# Reviewing a minibinder against an archaeal flavodoxin domain

The target is a flavodoxin domain-containing protein from unclassified Euryarchaeota.

Target sequence: MKTLIVYDSKHGSTEKICNWIKEGIGDADICNVNNVSSLNYDLILVGSPIYFGKPLKSVISFLDDKRDELKNKRIIPFVVCIRNGKKYLSKLKKFIPNAEDGKIFRGRFLFHKLNKEECINFGRMMK

Starting binder: SEEEEKVKELAEKAVEAAEKQPNSDEADIALSALLEVKKNPKARKVLEAFLKGKSKEEFEKIFQ

The predicted pose of the binder on its target:
Amino acid sequence: MKTLIVYDSKHGSTEKICNWIKEGIGDADICNVNNVSSLNYDLILVGSPIYFGKPLKSVISFLDDKRDELKNKRIIPFVVCIRNGKKYLSKLKKFIPNAEDGKIFRGRFLFHKLNKEECINFGRMMK
Amino acid sequence: SEEEEKVKELAEKAVEAAEKQPNSDEADIALSALLEVKKNPKARKVLEAFLKGKSKEEFEKIFQ
Repeated sequence: MKTLIVYDSKHGSTEKICNWIKEGIGDADICNVNNVSSLNYDLILVGSPIYFGKPLKSVISFLDDKRDELKNKRIIPFVVCIRNGKKYLSKLKKFIPNAEDGKIFRGRFLFHKLNKEECINFGRMMK
Repeated sequence: SEEEEKVKELAEKAVEAAEKQPNSDEADIALSALLEVKKNPKARKVLEAFLKGKSKEEFEKIFQ
């Protein structure tokens, strides 16, 4: 199974999460939305942090620009946010009509740290 | 330092206020702004606006 992880990041947390998800999958490509050259994959993970109450504009623009190529793909969205992740995952899924139910990761905040094992386990489930 | 104490007080007030508003977009944005508060004066202004009861549209003007 050929997997692509597509993302953008403001503070590096989403990038770390992508790397740990890949560790769980084993063999996946990671690509920033601005550098995607091919969508010829069996599974595409699309991730965004939540900034100003919404997914990053770059991620939304990618989903909108590639709508026709993505509509027949298996797509799993994920969001990285401090709280209210169900709301924000739903906002991202509006741009991915046939998205599977996605994943919510808690971003780093105050004394809370990213959960590496959660990310790896999510990747293992994608095998 | 005095600056660290000011940031700590602002953060404590913002977290306390956000906990009273669990479904507020303004509160969610303010909590995100705390990630930048030490390095970005615009983030500090967003937190201050949040504590004054301003709307998220006013936060967007601050960051523009």

All structures and changes in binding described here are computed predictions, and none has been measured in the lab.

## Design 1: A27Y + I29S + L34V

Predicted binding is weaker than for the starting binder, which remains the incumbent. In the starting design, helix 2 of the binder sets I29 against target F52 and L34 against target F109, while A27 only grazes target R83. The variant cannot be placed reliably on the target, so its new contacts are unknown. Serine offers an aromatic ring much less nonpolar surface than isoleucine does, and tyrosine needs far more room than alanine. Either could matter, but no swap is tested alone.

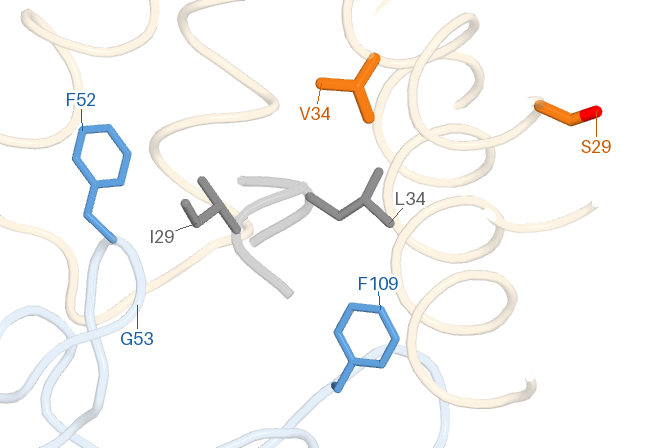
I29S and L34V, overlaid on the earlier pose near target F52, G53 and F109, with old side chains in gray, new ones in orange and target residues in blue. Throughout, dashed lines are the polar contacts of just the one model drawn; only those that persist from model to model count as bonds in the text.

## Design 2: A27V + D28N + F59Y + F63E

This design ranks lower than the incumbent, and its position on the target is uncertain. Binder D28 is a polar hub: it forms salt bridges with target R83 and K87 and hydrogen bonds with N84 and Y88. Asparagine keeps the shape but loses the charge those bridges need. On helix 4, F63E puts an acid where a ring meets target F52, while F59 has no consistent target contact to lose. Neutralizing D28 is a plausible cause, though the other swaps, including the bulkier V27, may contribute.

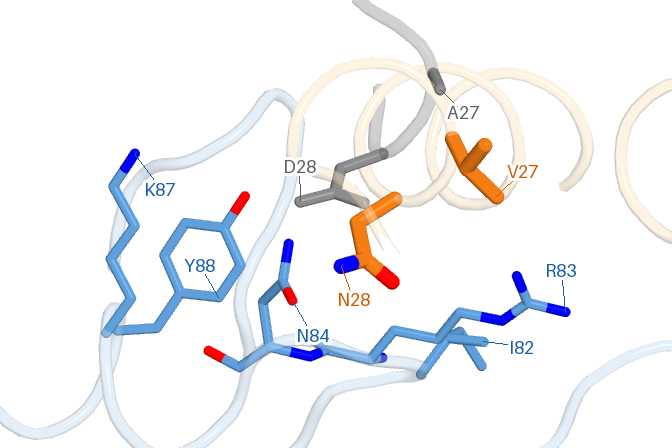
D28N and A27V with target I82, R83, N84, K87 and Y88.

## Design 3: P22F + A27G + I29E + E60I

The variant is expected to be a weaker binder and is dropped. Binder P22, in the loop before helix 2, hydrogen bonds through its backbone to target N84. Phenylalanine could keep that bond in principle, but replacing proline may loosen the loop, just as glycine at 27 may loosen the helix. I29E also brings a charge to the nonpolar contact with target F52, whereas E60 has no lasting partner on the target. With no trustworthy model of the complex, these remain possibilities.

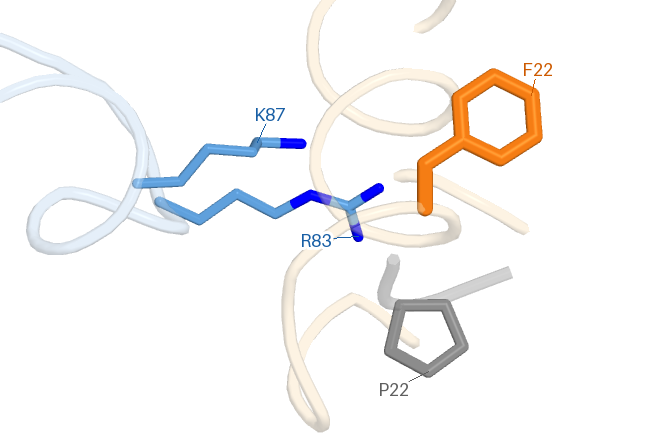
P22F, overlaid on the earlier pose, with target R83 and K87.

## Design 4: N23K + L34V + L51I

Predicted binding is stronger, and this design becomes the incumbent with all three swaps. V34 keeps leucine's contact with target F109. In the loop, N23 brushes target N84 and K87, and K23 brushes only K87. Position 51, on helix 3, stays out of the interface.

The new contacts appear at unchanged residues. Binder S32 now rests against target F52 and hydrogen bonds to its backbone, and binder E36 also reaches F52. Helix 2 may be seating better, though no single swap can take the credit. L34V is evidently tolerated here, which shifts suspicion in design 1 toward A27Y and I29S.

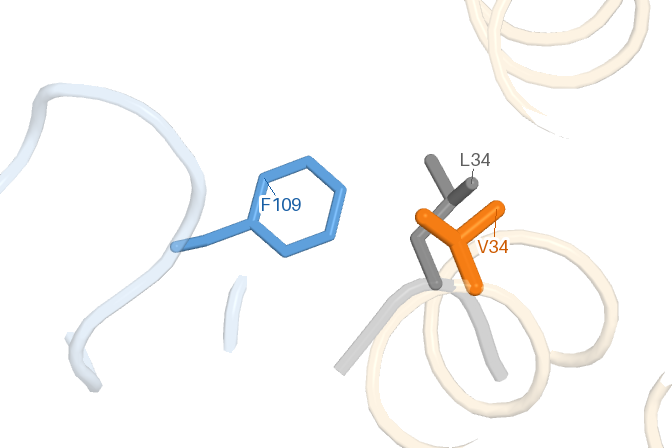
L34V beside target F109.

## Design 5: E19D + A27E + I29E + E36Q

These swaps are expected to reduce affinity sharply, so design 4 stays the incumbent. There, binder E36 forms a salt bridge with target K10 and lies against H11 and F52, and glutamine cannot supply the charge. E19 and A27 only skim target R83. I29E again puts a carboxylate where isoleucine covers target F52. No dependable binding mode emerges, as with every design so far that makes position 29 polar, which suggests that this position needs a nonpolar side chain.

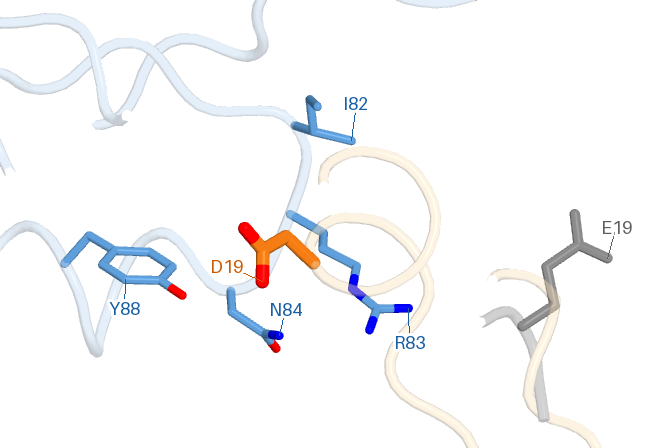
E19D, overlaid on the earlier pose, with target I82, R83, N84 and Y88.

## Design 6: A18P + Q21K + L31M + E36M

The design ranks far lower and is set aside. Binder A18, on helix 1, and Q21, in the following loop, both hydrogen bond to target R83 through their backbones. Proline may distort that helix, and lysine adds positive charge near the arginine. L31 nestles among target I82, R83 and F109, where methionine would be a more flexible filler, and E36M removes the acid that pairs with target K10. The complex is too uncertain to show which change matters most.

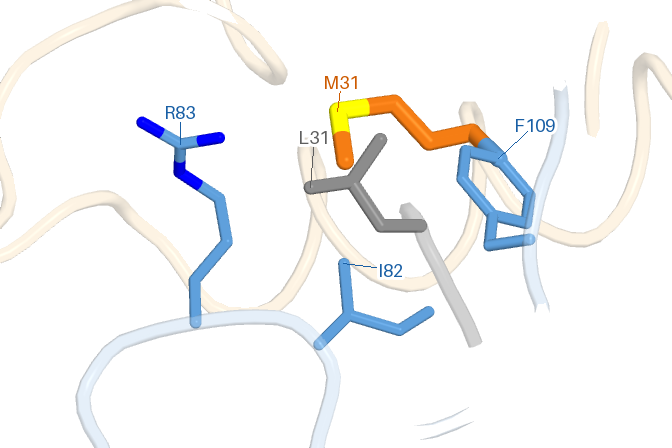
L31M with target I82, R83 and F109.

## Design 7: A18P + Q21M + L31F + F63L

Predicted binding is much weaker, and the incumbent is unchanged. A18P and a swap at Q21 again alter the stretch whose backbone holds target R83. L31F introduces a rigid ring into the space that leucine fills among target I82, R83 and F109, and F63L shrinks a side chain touching target F52. The variant has no reliable placement. Proline is a shared suspect with design 6, but both designs also replace Q21 and L31.

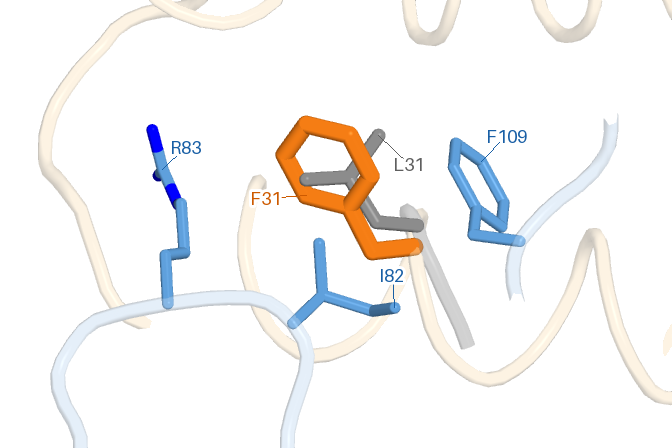
L31F with target I82, R83 and F109.

## Design 8: L35I + F59L

This pair is expected to enhance affinity, and both swaps enter the new incumbent. On helix 2, L35 touches target I82 and F109, while I35 keeps F109 and trades I82 for H11. Branching closer to the backbone may suit the space between those two rings.

Position 59 has no persistent target contact before or after, so any effect there is probably indirect, perhaps through the seating of helix 4. Binder V46 gains contact with target F52 as E36 loses it. Binder K56 also moves near target K91, a pairing of like charges that is unlikely to help.

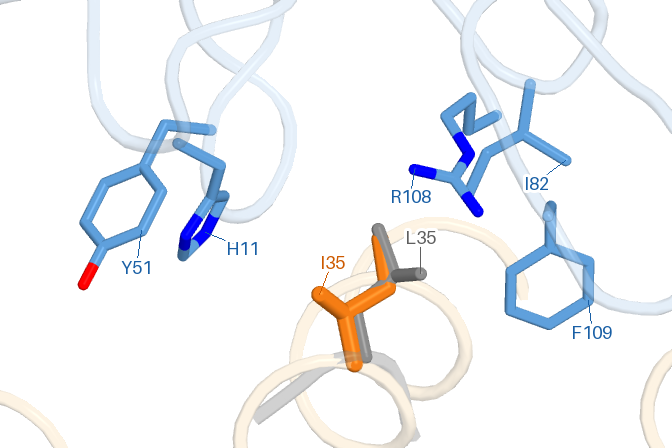
L35I with target H11, Y51, I82, R108 and F109.

## Design 9: P22L + S32Q + E36F + E60L

A much weaker binder is expected, so design 8 remains the incumbent. Its small S32 hydrogen bonds to the backbone of target F52, a close approach that glutamine may be too long to allow. Its E36 hydrogen bonds to target H11 and Y51, which a phenylalanine side chain cannot do. P22L alters the loop that meets target N84, and E60 only grazes target K54. The variant's pose is unresolved, so the loss belongs to the set as a whole.

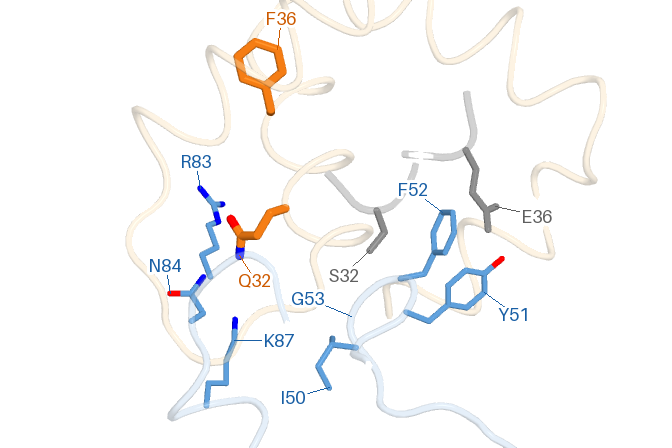
S32Q and E36F, overlaid on the earlier pose, with target I50, Y51, F52, G53, R83, N84 and K87.

## Design 10: E12K + V37I

The design ranks lower and is not kept. Neither position 12 on helix 1 nor position 37 on helix 2 makes a stable target contact, before or after. Binder E36 stops resting against target H11, perhaps because its larger neighbor nudges it, but the contacts do not really explain the result.

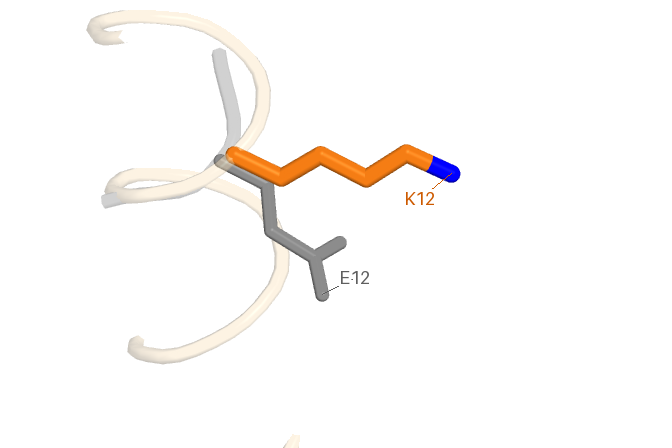
E12K, with no target residue near enough to be drawn.

## Design 11: A18R + E19M + S32N + E60D

Predicted binding is far weaker, leaving the incumbent in place. A18R puts a long, positive side chain on a residue whose backbone binds target R83. S32N enlarges the serine that sits against target F52 and its backbone. E19 and E60 have only glancing contacts, with target R83 and K54 respectively. No credible pose is available, but crowding at 18 or 32 seems the likelier explanation.

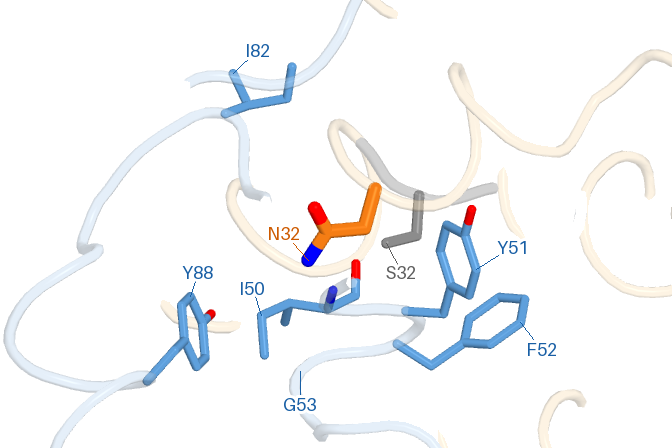
S32N with target I50, Y51, F52, G53, I82 and Y88.

## Design 12: A18E + I29W + L31E + S32K

This combination ranks far below the incumbent and is discarded, with its binding mode undetermined. Glutamate at 18 or 31 might seem a good partner for target R83. However, A18 binds that residue through its backbone, and L31 also covers the nonpolar target residues I82 and F109, where burying a charge would be costly. I29W and S32K together add considerable bulk against target F52. Charge complementarity probably cannot make up for poor fit here.

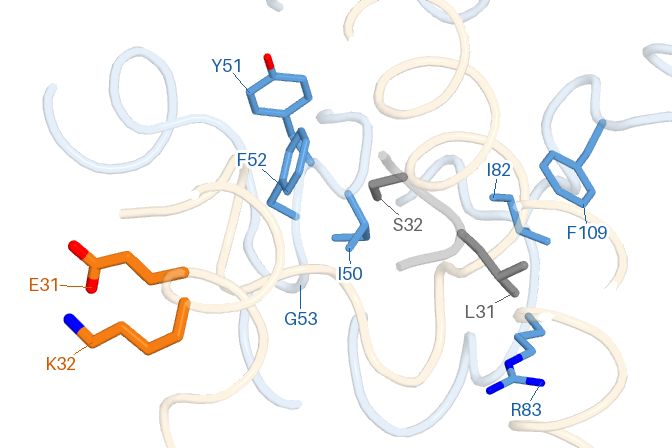
S32K and L31E, overlaid on the earlier pose, with target I50, Y51, F52, G53, I82, R83 and F109.

## Design 13: D25Y + A33L

These helix 2 swaps are expected to reduce affinity, and neither is carried forward. Y25 gives up aspartate's salt bridge with target K87, instead leaning on target G53 and Y88 and hydrogen bonding to the G53 backbone. L33 extends alanine's contact with target F52 to include Y51.

Elsewhere, binder V15 reaches target F109, binder E60 reaches F52, and binder K56 leaves target K91. But S32 no longer nestles against F52, and I35 loses F109. The added bulk may shift helix 2, and the new contacts apparently do not repay the lost salt bridge and close fit.

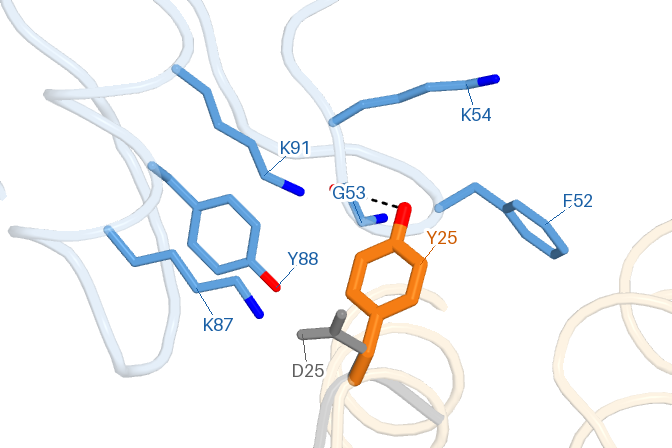
D25Y with target F52, G53, K54, K87, Y88 and K91.

## Design 14: E12K + E60L + F63R

Predicted binding is essentially unchanged, so design 8 stays the incumbent. On helix 4, L60 lies against target F52, where E60 only brushes K54. F63 touches target Y51 and F52, and R63 keeps the F52 contact while hydrogen bonding to Y51. K12 stays clear of the target. Binder E36 regains F52 and V46 loses it, so the gains and losses may cancel. Position 63 evidently need not be aromatic.

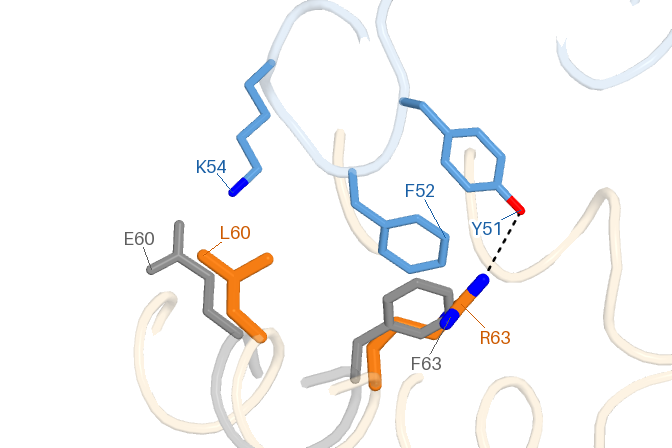
F63R and E60L with target Y51, F52 and K54.

## Design 15: E12K + E19R + E60L + F63R

This design is expected to be a stronger binder and becomes the incumbent with all four swaps. It differs from design 14 only by E19R, which isolates that swap as the source of the gain in this background. E19 skims target R83, and R19 skims both R83 and L110. Nearby, binder V15 now settles against target F109 and L110, so a better-seated helix 1 is a likelier explanation than arginine's own faint contacts.

R63 again touches target F52 and hydrogen bonds to Y51, although it lies near the positive K10. L60 only grazes F52, V46 loses it, and K12 remains outside the interface.

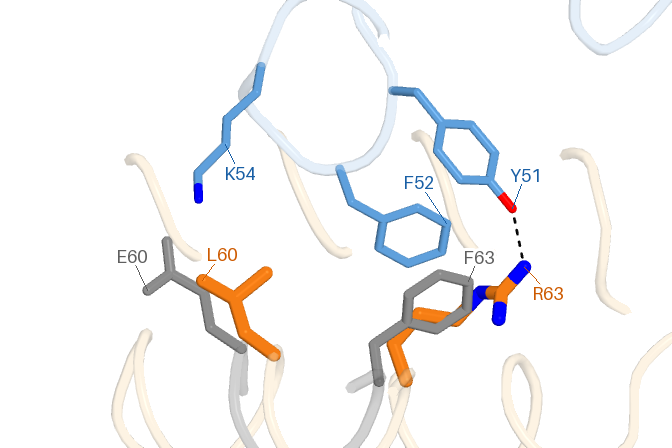
F63R and E60L beside target Y51, F52 and K54.

## Design 16: D28E + L31W + I35L

Predicted binding is much weaker, and design 15 remains the incumbent. D28E keeps the charge but lengthens the side chain, which may misalign its network with target R83, N84, K87 and Y88. L31W puts the largest side chain into leucine's niche among target I82, R83 and F109. I35L reverses the swap that reaches target H11, but leucine supports a defined complex in earlier designs. This variant has none, which points more toward positions 28 and 31.

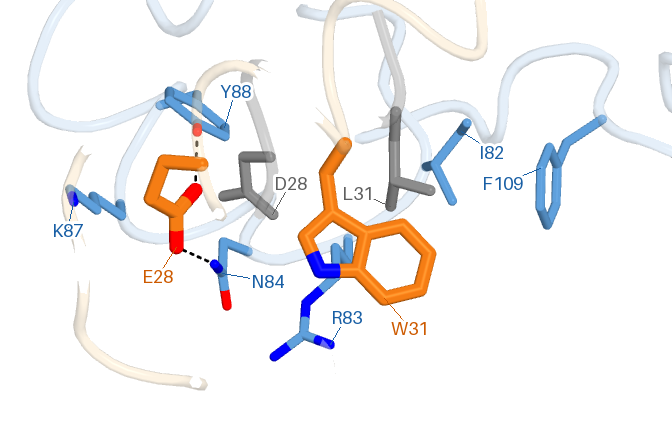
D28E and L31W with target I82, R83, N84, K87, Y88 and F109.

## The accumulated swaps

Design 15 is the best overall. It carries E12K + E19R + N23K + L34V + L35I + L51I + F59L + E60L + F63R, ranks far higher than the starting binder, and has a confidently predicted interface.

Final binder: SEEEEKVKELAKKAVEAARKQPKSDEADIALSAVIEVKKNPKARKVLEAFIKGKSKEELLKIRQ

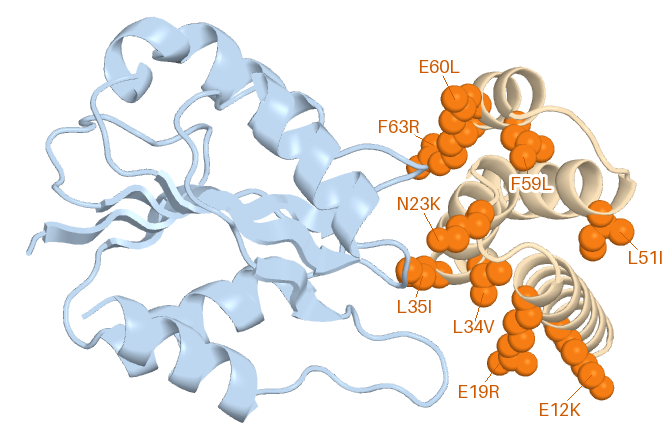
The whole final complex, with the target in pale blue, the binder in pale orange and the side chains that differ from the start as orange spheres.

## What this target wants from a binder

The predictions favor a binder whose helix 2 carries most of the interface. Binder D25 and D28 supply acids for target K87 and R83, with D28 also bonding to N84 and Y88. The backbones of binder A18, Q21 and P22 hold target R83 and N84.

Around target I82, F109 and L110, the favored side chains are aliphatic and of moderate size: binder V15, L31, V34 and I35. Arginine at 19 appears to help helix 1 join this patch. Against target F52, the predictions favor nonpolar I29 and small S32 and A33. Binder E36 provides a polar partner at target H11 and Y51, and position 63 accepts phenylalanine or arginine.

The changes to avoid are replacing D25 or D28, putting charge or bulk at 18, 29 or 31, making 29 polar, enlarging 32 or 33, and placing proline at 18. These warnings come from combined swaps, so each is an inference. The predicted gains come from keeping the central polar contacts intact while making conservative hydrophobic swaps and adjusting the rim of the interface.